# Sequential Edits to a Nanobody against a Cyanobacterial DUF4327 Protein

## Target and site

The target was a DUF4327 family protein from Cyanobacteriota; the sequence used may be only one domain of it.

Target sequence: MNQQVIHPMVKLQRHVRSLVDSKIVKPNDSIWKIAFLYGDEWQFWKKELQEFEFSMQDPISELLAVEAWDEE

The binder was a nanobody, a single antibody domain that reaches its target mainly through three loops, CDR1 to CDR3. Binder residues are numbered sequentially along the chain shown, not by an antibody scheme.

Starting binder sequence: QVQLVESGGGLVQAGGSLRLSCAVSGRTDRLSTMGWFRQAPGKEREFVAGILRRSGSTYVADSAKGRFTISRDNAKNSVYLQMDSLKPEDTALYYCAAVTPTRSGSGEFYDIKLYWGQGTQVTVSS

This is the structural model for those sequences.
Amino acid sequence: MNQQVIHPMVKLQRHVRSLVDSKIVKPNDSIWKIAFLYGDEWQFWKKELQEFEFSMQDPISELLAVEAWDEE
Amino acid sequence: QVQLVESGGGLVQAGGSLRLSCAVSGRTDRLSTMGWFRQAPGKEREFVAGILRRSGSTYVADSAKGRFTISRDNAKNSVYLQMDSLKPEDTALYYCAAVTPTRSGSGEFYDIKLYWGQGTQVTVSS
Repeated sequence: MNQQVIHPMVKLQRHVRSLVDSKIVKPNDSIWKIAFLYGDEWQFWKKELQEFEFSMQDPISELLAVEAWDEE
Repeated sequence: QVQLVESGGGLVQAGGSLRLSCAVSGRTDRLSTMGWFRQAPGKEREFVAGILRRSGSTYVADSAKGRFTISRDNAKNSVYLQMDSLKPEDTALYYCAAVTPTRSGSGEFYDIKLYWGQGTQVTVSS
């Protein structure tokens, strides 16, 4: 049985990419806007994102540009 | 389906205070996060503060931390932004925003709707 284990941050990238595609957010919006949209769920993602040296002021396009999440 | 109306903006001297209000009406039972964004002339709209409807937890952007406080009154369906120690850099059009709830469970696709008010002008003179 082939079952792919996806890093949690890849799931975040996919959701955020769909928000850009739907024009709910812009690539140059800050990650703060993602936190606002995610509400209660953001605490889980905030922890993961901070371990990869992102700040909340960083643009969404930098989050979307990450190709590998090997570290946490 | 959701209506947001801001009030409380105006002209104030640096160091002064203002309190913004956002009255929320319509289908409010499905809202999750409410809060404030602002747009200064020539700049993109930026996050200021947010409050979670269920827990009451707040998030405040670094530029406003320690100076702005977001709160809510569930009985009045209202959200407030108390702005203290105002600076000329805080001059902007301030927008109330609200989000419909996302789907439960982390990692699932979220069905998100974002609502905006018309904005209220805050002008801080030196």

Every structure and every outcome below is a structure prediction model's judgment of the interface, not a laboratory measurement.

In the starting model, the nanobody sat on a largely helical face of the target. The target's F36 was the hub, touched by T33 of CDR1, F37 and F47 of the framework, and A97, V99 and L114 of CDR3. Target L37 added greasy surface beside it. Around this core lay polar and charged target residues: K26 paired with binder E44, D40 with binder R54, and Q43 hydrogen-bonded to binder Y59. Each mutant below was built from the incumbent, the best design so far, and compared with it.

## 1. S57L

The S57L mutant was predicted to bind neither better nor worse than the starting design, which remained the incumbent. S57, in CDR2, had no steady contact with the target. The leucine that replaced it made only slight contact with target Q43. So small a gain in contact probably offered too little to shift the prediction.

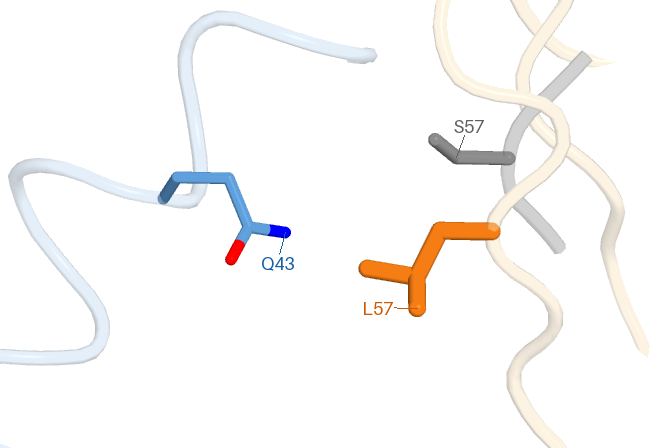
Close-up of S57L near target Q43, with the old side chain in gray, the new one in orange and the target's residue in blue. In every panel, a dashed line is a polar contact in that particular model; the description keeps to bonds found in a majority of the models.

## 2. S104T

Predicted binding of the nanobody to the target, given S104T, stayed level, and the incumbent stood. Position 104 lies in CDR3, and neither the serine nor the threonine had a steady contact with the target. The edit added one methyl group and kept the hydroxyl, a mild change away from the interface. Elsewhere, binder F109 lost its packing against target H15, without a visible cost in the prediction.

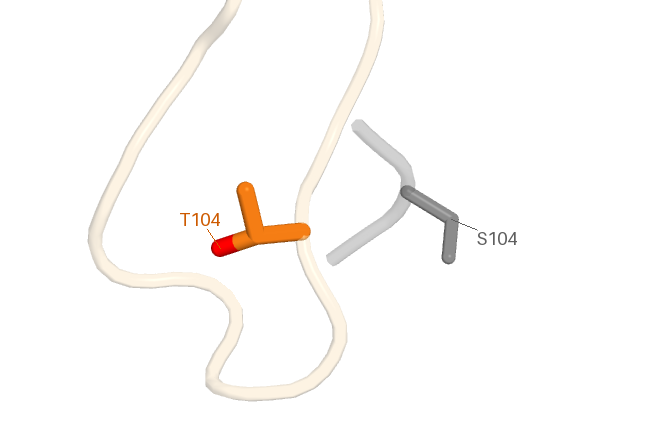
Close-up of S104T, with the old binder laid onto the new pose and no target residue close enough to be drawn.

## 3. L114F

With L114F, the predicted hold of the nanobody on the target loosened, and the edit was dropped. L114, in CDR3, packed against target F36 and L37. The phenylalanine kept both contacts and added target K33, while binder I112 gained contact with target I24. More contact therefore did not mean a better prediction. The larger, flat ring may simply have suited this nonpolar spot less well than leucine.

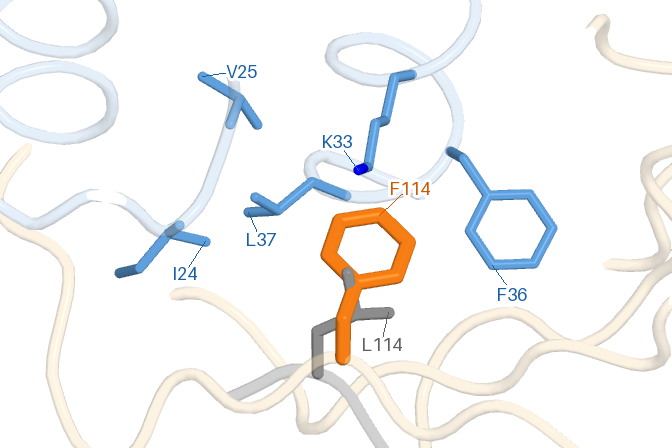
Close-up of L114F with target residues I24, V25, K33, F36 and L37.

## 4. L52S

L52S appeared inconsequential for predicted binding, and the incumbent was kept. L52, in CDR2, packed against target G39 and D40. Serine gave up that packing and formed a hydrogen bond to D40 instead. The two kinds of contact seem to have roughly offset each other: leucine offered nonpolar surface, while serine offered a polar group to an acidic residue.

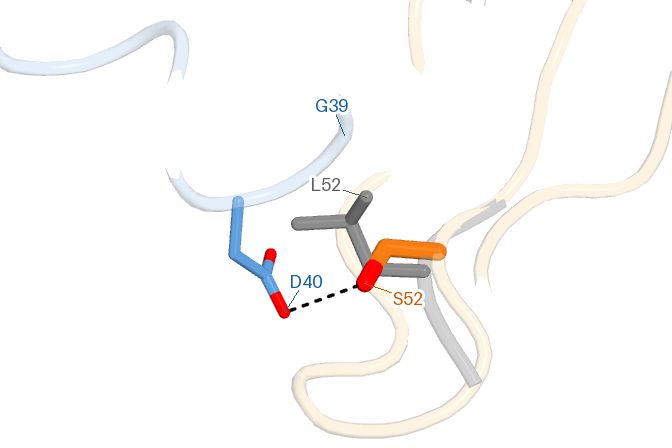
Close-up of L52S with target residues G39 and D40.

## 5. T33M, M34A, L52S and P101F

Bearing T33M, M34A, L52S and P101F together, the nanobody was predicted to bind the target more strongly, and this mutant became the incumbent. In CDR1, T33 had hydrogen-bonded to the backbone of target F36 and packed on its ring; M33 packed on F36 and G39. A34 grazed F36 much as M34 had. In CDR2, S52 again hydrogen-bonded to D40. In CDR3, P101 had no steady contact, whereas F101 packed against target E41. The added nonpolar surface at positions 33 and 101 may have helped, but the edits came together and their shares cannot be separated.

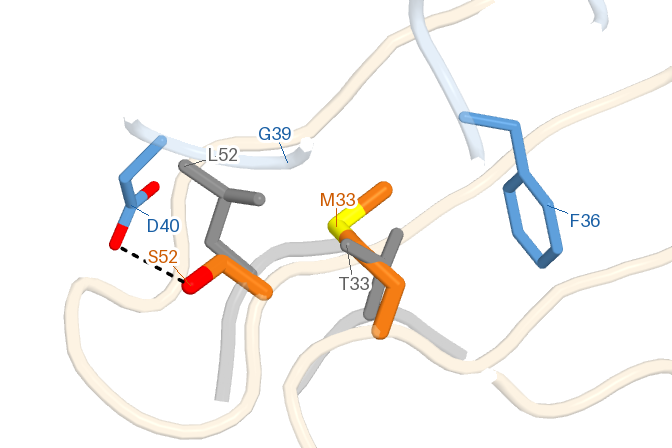
Close-up of T33M and L52S with target residues F36, G39 and D40.

## 6. A34V, G50N, S57T and L114F

Following A34V, G50N, S57T and L114F, the nanobody was predicted to bind the target less tightly, and the incumbent stayed. V34 and T57 touched the target as lightly as the residues they replaced, at F36 and D40 respectively. N50 packed on F36, which G50 had only grazed. F114 kept F36, lost L37, and gained I24 and K33. Binder Y59 and F101 also picked up contacts, but framework F37 lost its packing on K33, and E44 lost its salt bridge with K26. Those framework losses may have mattered, though no single edit can be blamed.

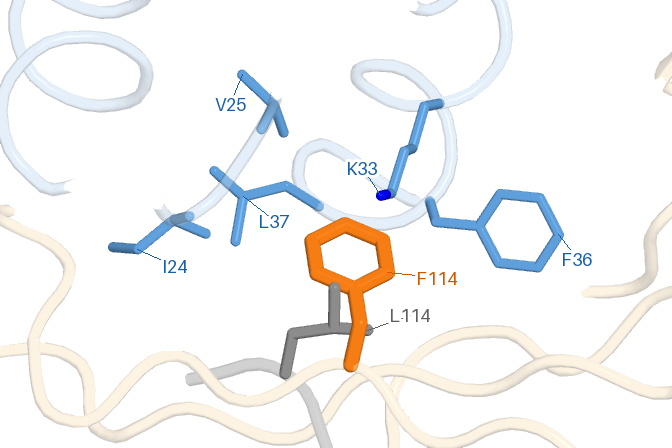
Close-up of L114F with target residues I24, V25, K33, F36 and L37.

## 7. S55P, Y59I, A97P and F109Y

The mutant carrying S55P, Y59I, A97P and F109Y was predicted to bind far worse, and the incumbent was retained. Before the edits, S55 hydrogen-bonded to target D40, Y59 lightly touched W32, G39, D40 and Q43, A97 packed on F36, and F109 packed on H15, Y38 and E41. Afterwards the model could not place any of the four new side chains reliably, so their contacts cannot be read. Two prolines, which restrict the backbone, may have disturbed the loops, but the four edits cannot be told apart.

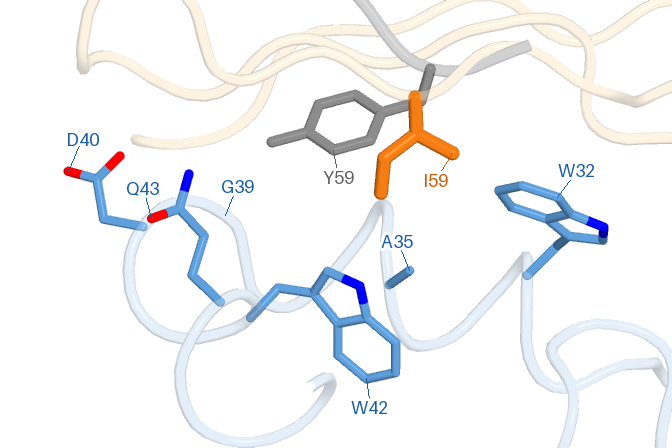
Close-up of Y59I with target residues W32, A35, G39, D40, W42 and Q43.

## 8. F109G

Predicted binding, given F109G, held level with the incumbent, which was not replaced. F109, in CDR3, packed on target H15, Y38 and E41; glycine, with no side chain, had no steady contact at all. Two neighbors, F101 and Y110, each gained packing on target Y38. That new aromatic contact may have made up for the missing ring.

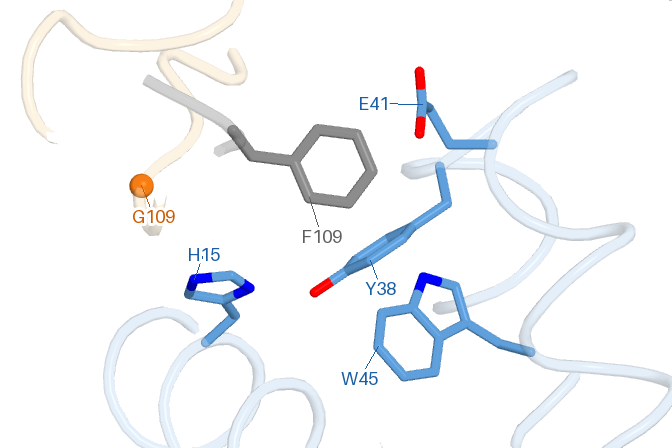
Close-up of F109G with target residues H15, Y38, E41 and W45.

## 9. S55R

With S55R, the nanobody's hold on the target was predicted to loosen, and the edit was not kept. S55, in CDR2, hydrogen-bonded to target D40. The arginine packed on D40 and hydrogen-bonded to it through its own backbone. An opposite charge beside an acidic residue might look attractive, yet it brought no predicted benefit; the long side chain may have been too bulky for a place that serine filled neatly.

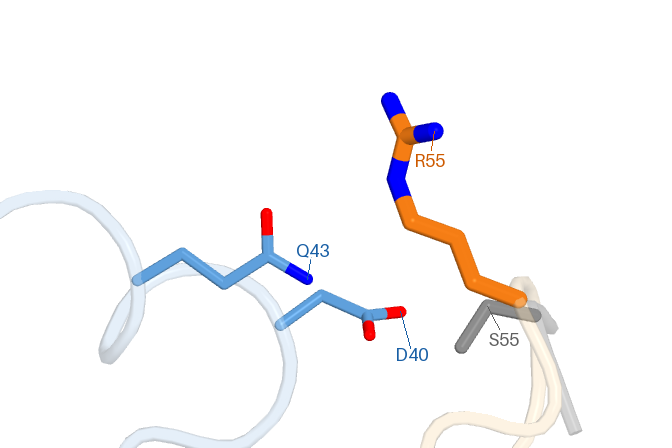
Close-up of S55R with target residues D40 and Q43.

## 10. A98L

A98L appeared detrimental to predicted binding, and the incumbent remained. A98, in CDR3, only grazed target F36, and the leucine did the same. The larger nonpolar side chain therefore gained no real hold on the target, and the contacts do not explain the decline.

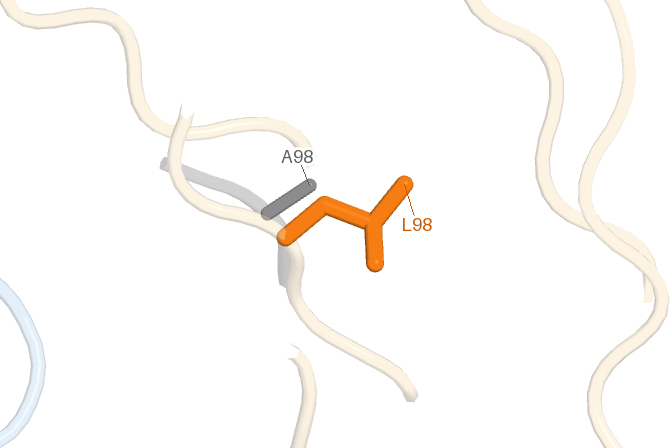
Close-up of A98L, with no target residue close enough to be drawn.

## 11. A97D

Bearing A97D, the nanobody was predicted to bind the target far less strongly, and the edit was discarded. A97, in CDR3, packed on target F36, and the aspartate still did. What changed was the chemistry: a small nonpolar group gave way to a negative charge against an aromatic ring. Burying that charge on a nonpolar surface is a likely reason for the large decline.

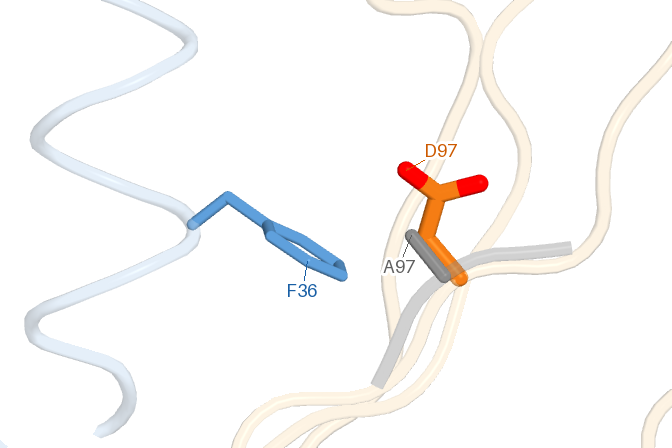
Close-up of A97D with target residue F36.

## 12. M33V

Following M33V, the nanobody was expected to bind the target less tightly, and the incumbent held its place. M33, in CDR1, packed on target F36 and G39. The shorter valine kept F36 but lost G39. Binder Y59 gained a hydrogen bond to the backbone of G39, which evidently did not compensate in the prediction. Methionine's greater reach probably suited this position better.

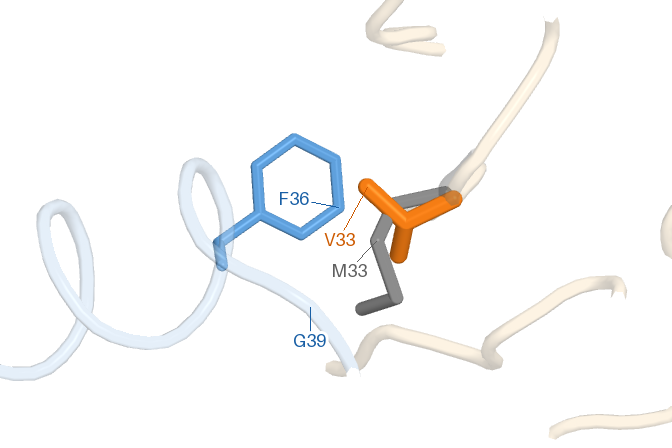
Close-up of M33V with target residues F36 and G39.

## 13. R103H

The R103H mutant was predicted to show no gain and no loss, so the incumbent was unchanged. R103, in CDR3, formed a salt bridge with target E41. Histidine packed against the same residue without that salt bridge. The charge pairing was apparently not essential here, at least while some contact with E41 remained.

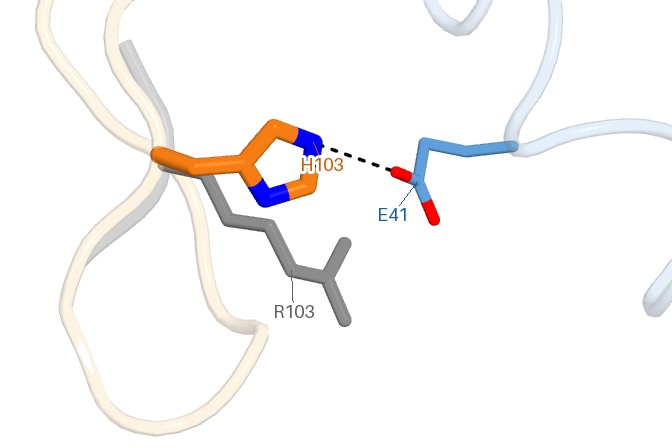
Close-up of R103H with target residue E41.

## 14. G50L

Predicted binding, given G50L, dropped sharply, and the edit was rejected. G50, in CDR2, lay close to target F36 and touched it only slightly. The model could not place the leucine reliably, so its contacts cannot be described. The likeliest reason is size: glycine leaves room that a branched side chain would need to fill.

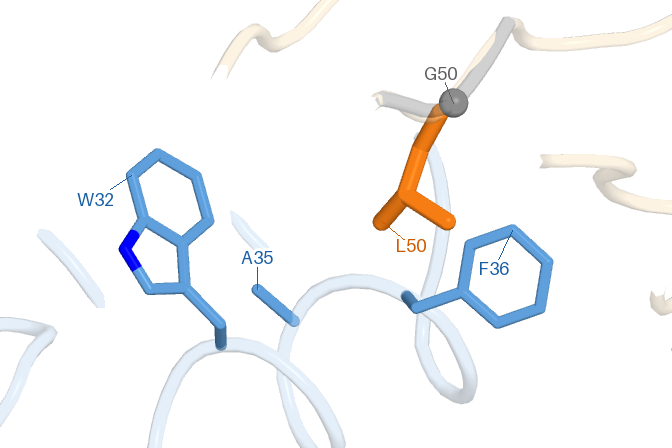
Close-up of G50L, laid onto the earlier design's pose, with target residues W32, A35 and F36.

## 15. L114V

With L114V, the predicted hold on the target weakened, and the incumbent stayed in place. L114 packed on target F36 and L37. The smaller valine lost F36 and made only slight contact with I24 and L37. Binder Y59 gained a hydrogen bond to the backbone of G39, but the prediction still fell. The lost nonpolar contact is a plausible cause.

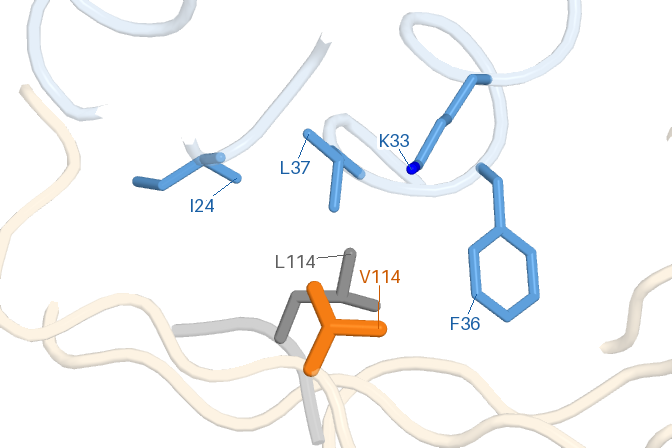
Close-up of L114V with target residues I24, K33, F36 and L37.

## 16. R53L

R53L appeared beneficial to predicted binding, and the mutant became the new incumbent. Position 53 lies in CDR2, yet neither the arginine nor the leucine had a steady contact with the target. The edit removed a positive charge and added a nonpolar side chain, but the contacts do not show why that should help.

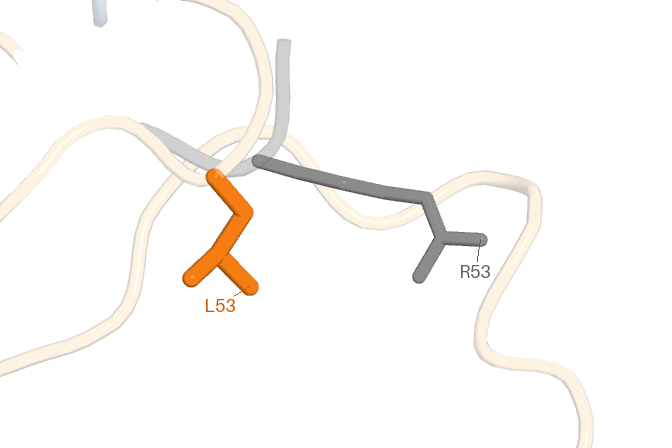
Close-up of R53L, with no target residue close enough to be drawn.

## 17. S57L

Bearing S57L, now on the improved background, the nanobody was predicted to bind the target more strongly, and the edit was carried forward. S57 had only slight contact with target D40, whereas L57 packed on Q43. Binder Y59 also gained packing on A35 and G39 and a hydrogen bond to the backbone of G39. The same edit had made no difference in the starting design, where leucine hardly met Q43. Its fuller contact here probably contributed.

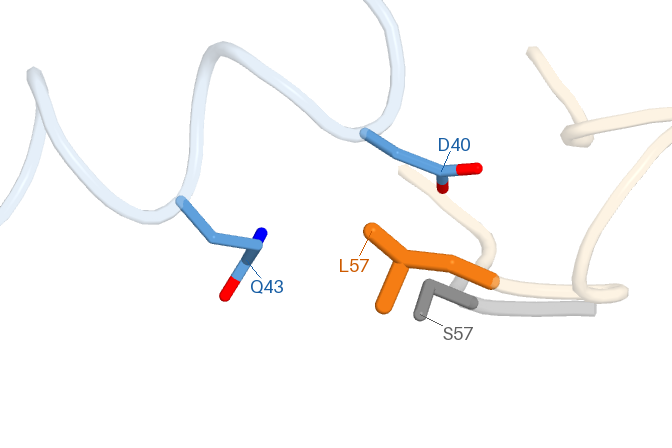
Close-up of S57L with target residues D40 and Q43.

## 18. S55D

Following S55D, the nanobody was predicted to bind the target much less tightly, and the incumbent was kept. S55 hydrogen-bonded to target D40; D55 had no steady contact. Binder R54 gained packing on D40, but L57 lost Q43, and Y59 lost A35 and its hydrogen bond to the backbone of G39. Repulsion between two acidic side chains, D55 and the target's D40, is the likely reason.

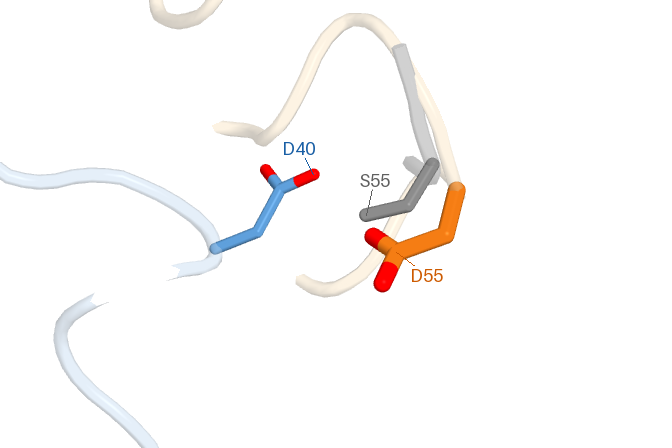
Close-up of S55D with target residue D40.

## 19. M33T, S52L, L57T and F101P

The mutant carrying M33T, S52L, L57T and F101P was predicted to bind far worse, and the edits were dropped. T33 hydrogen-bonded to the backbone of target F36 and packed on it, but M33's contact with G39 was gone. L52 packed on G39 and D40 in place of serine's hydrogen bond to D40. T57 and P101 had no steady contacts, where L57 had packed on Q43 and F101 on Y38 and E41. Binder S55 and Y59 lost hydrogen bonds as well. The broad loss of contact fits the result, but the shares of the four edits remain unknown.

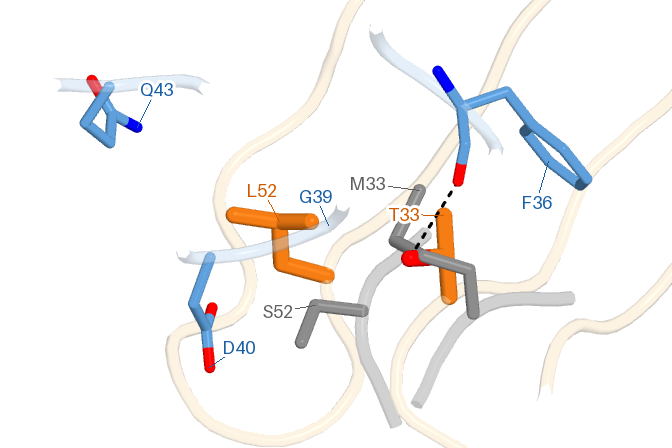
Close-up of M33T and S52L with target residues F36, G39, D40 and Q43.

## The final design

The best design was the incumbent from mutant 17, carrying T33M, M34A, L52S, R53L, S57L and P101F. It was predicted to bind far better than the starting nanobody, with a confidently modelled interface.

Final binder sequence: QVQLVESGGGLVQAGGSLRLSCAVSGRTDRLSMAGWFRQAPGKEREFVAGISLRSGLTYVADSAKGRFTISRDNAKNSVYLQMDSLKPEDTALYYCAAVTFTRSGSGEFYDIKLYWGQGTQVTVSS

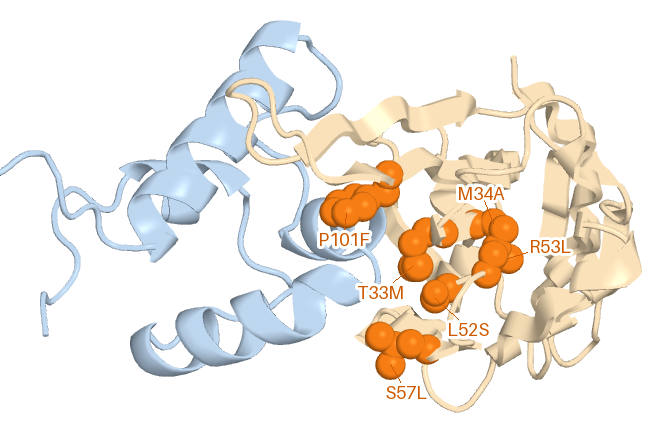
The whole final complex, with the target in pale blue, the binder in pale orange and the side chains that differ from the start as orange spheres.

## What this target wants from a binder

The predictions favor a nonpolar center around target F36 and L37, ringed by polar contacts. At position 114, leucine was preferred: valine alone and phenylalanine alone both did worse. At position 33, methionine was favored over valine; its advantage over threonine was seen only among joint edits. Position 97 wants a small, uncharged side chain against F36, since aspartate there was very costly. Position 50 is best left as glycine, with leucine strongly disfavored. Alanine at 98 was also preferred to leucine, for reasons the contacts do not reveal.

Near target D40, position 55 favors serine, which is small, polar and uncharged; arginine did worse and aspartate much worse. Serine at 52 reached D40 too, but exchanging it with leucine on its own made no difference. Leucine at 57 helped once it packed on Q43, alongside Y59, whose contacts with G39 and Q43 make it worth keeping. Phenylalanine at 101 provides contact with Y38 and E41, though its benefit was never isolated. Leucine at 53 was favored without a visible reason.

Some positions were tolerant: S104T, R103H and F109G changed little in the predictions. What to avoid is bulk at position 50, a negative charge at 97 or 55, and the assumption that more contacts must mean a better predicted binder.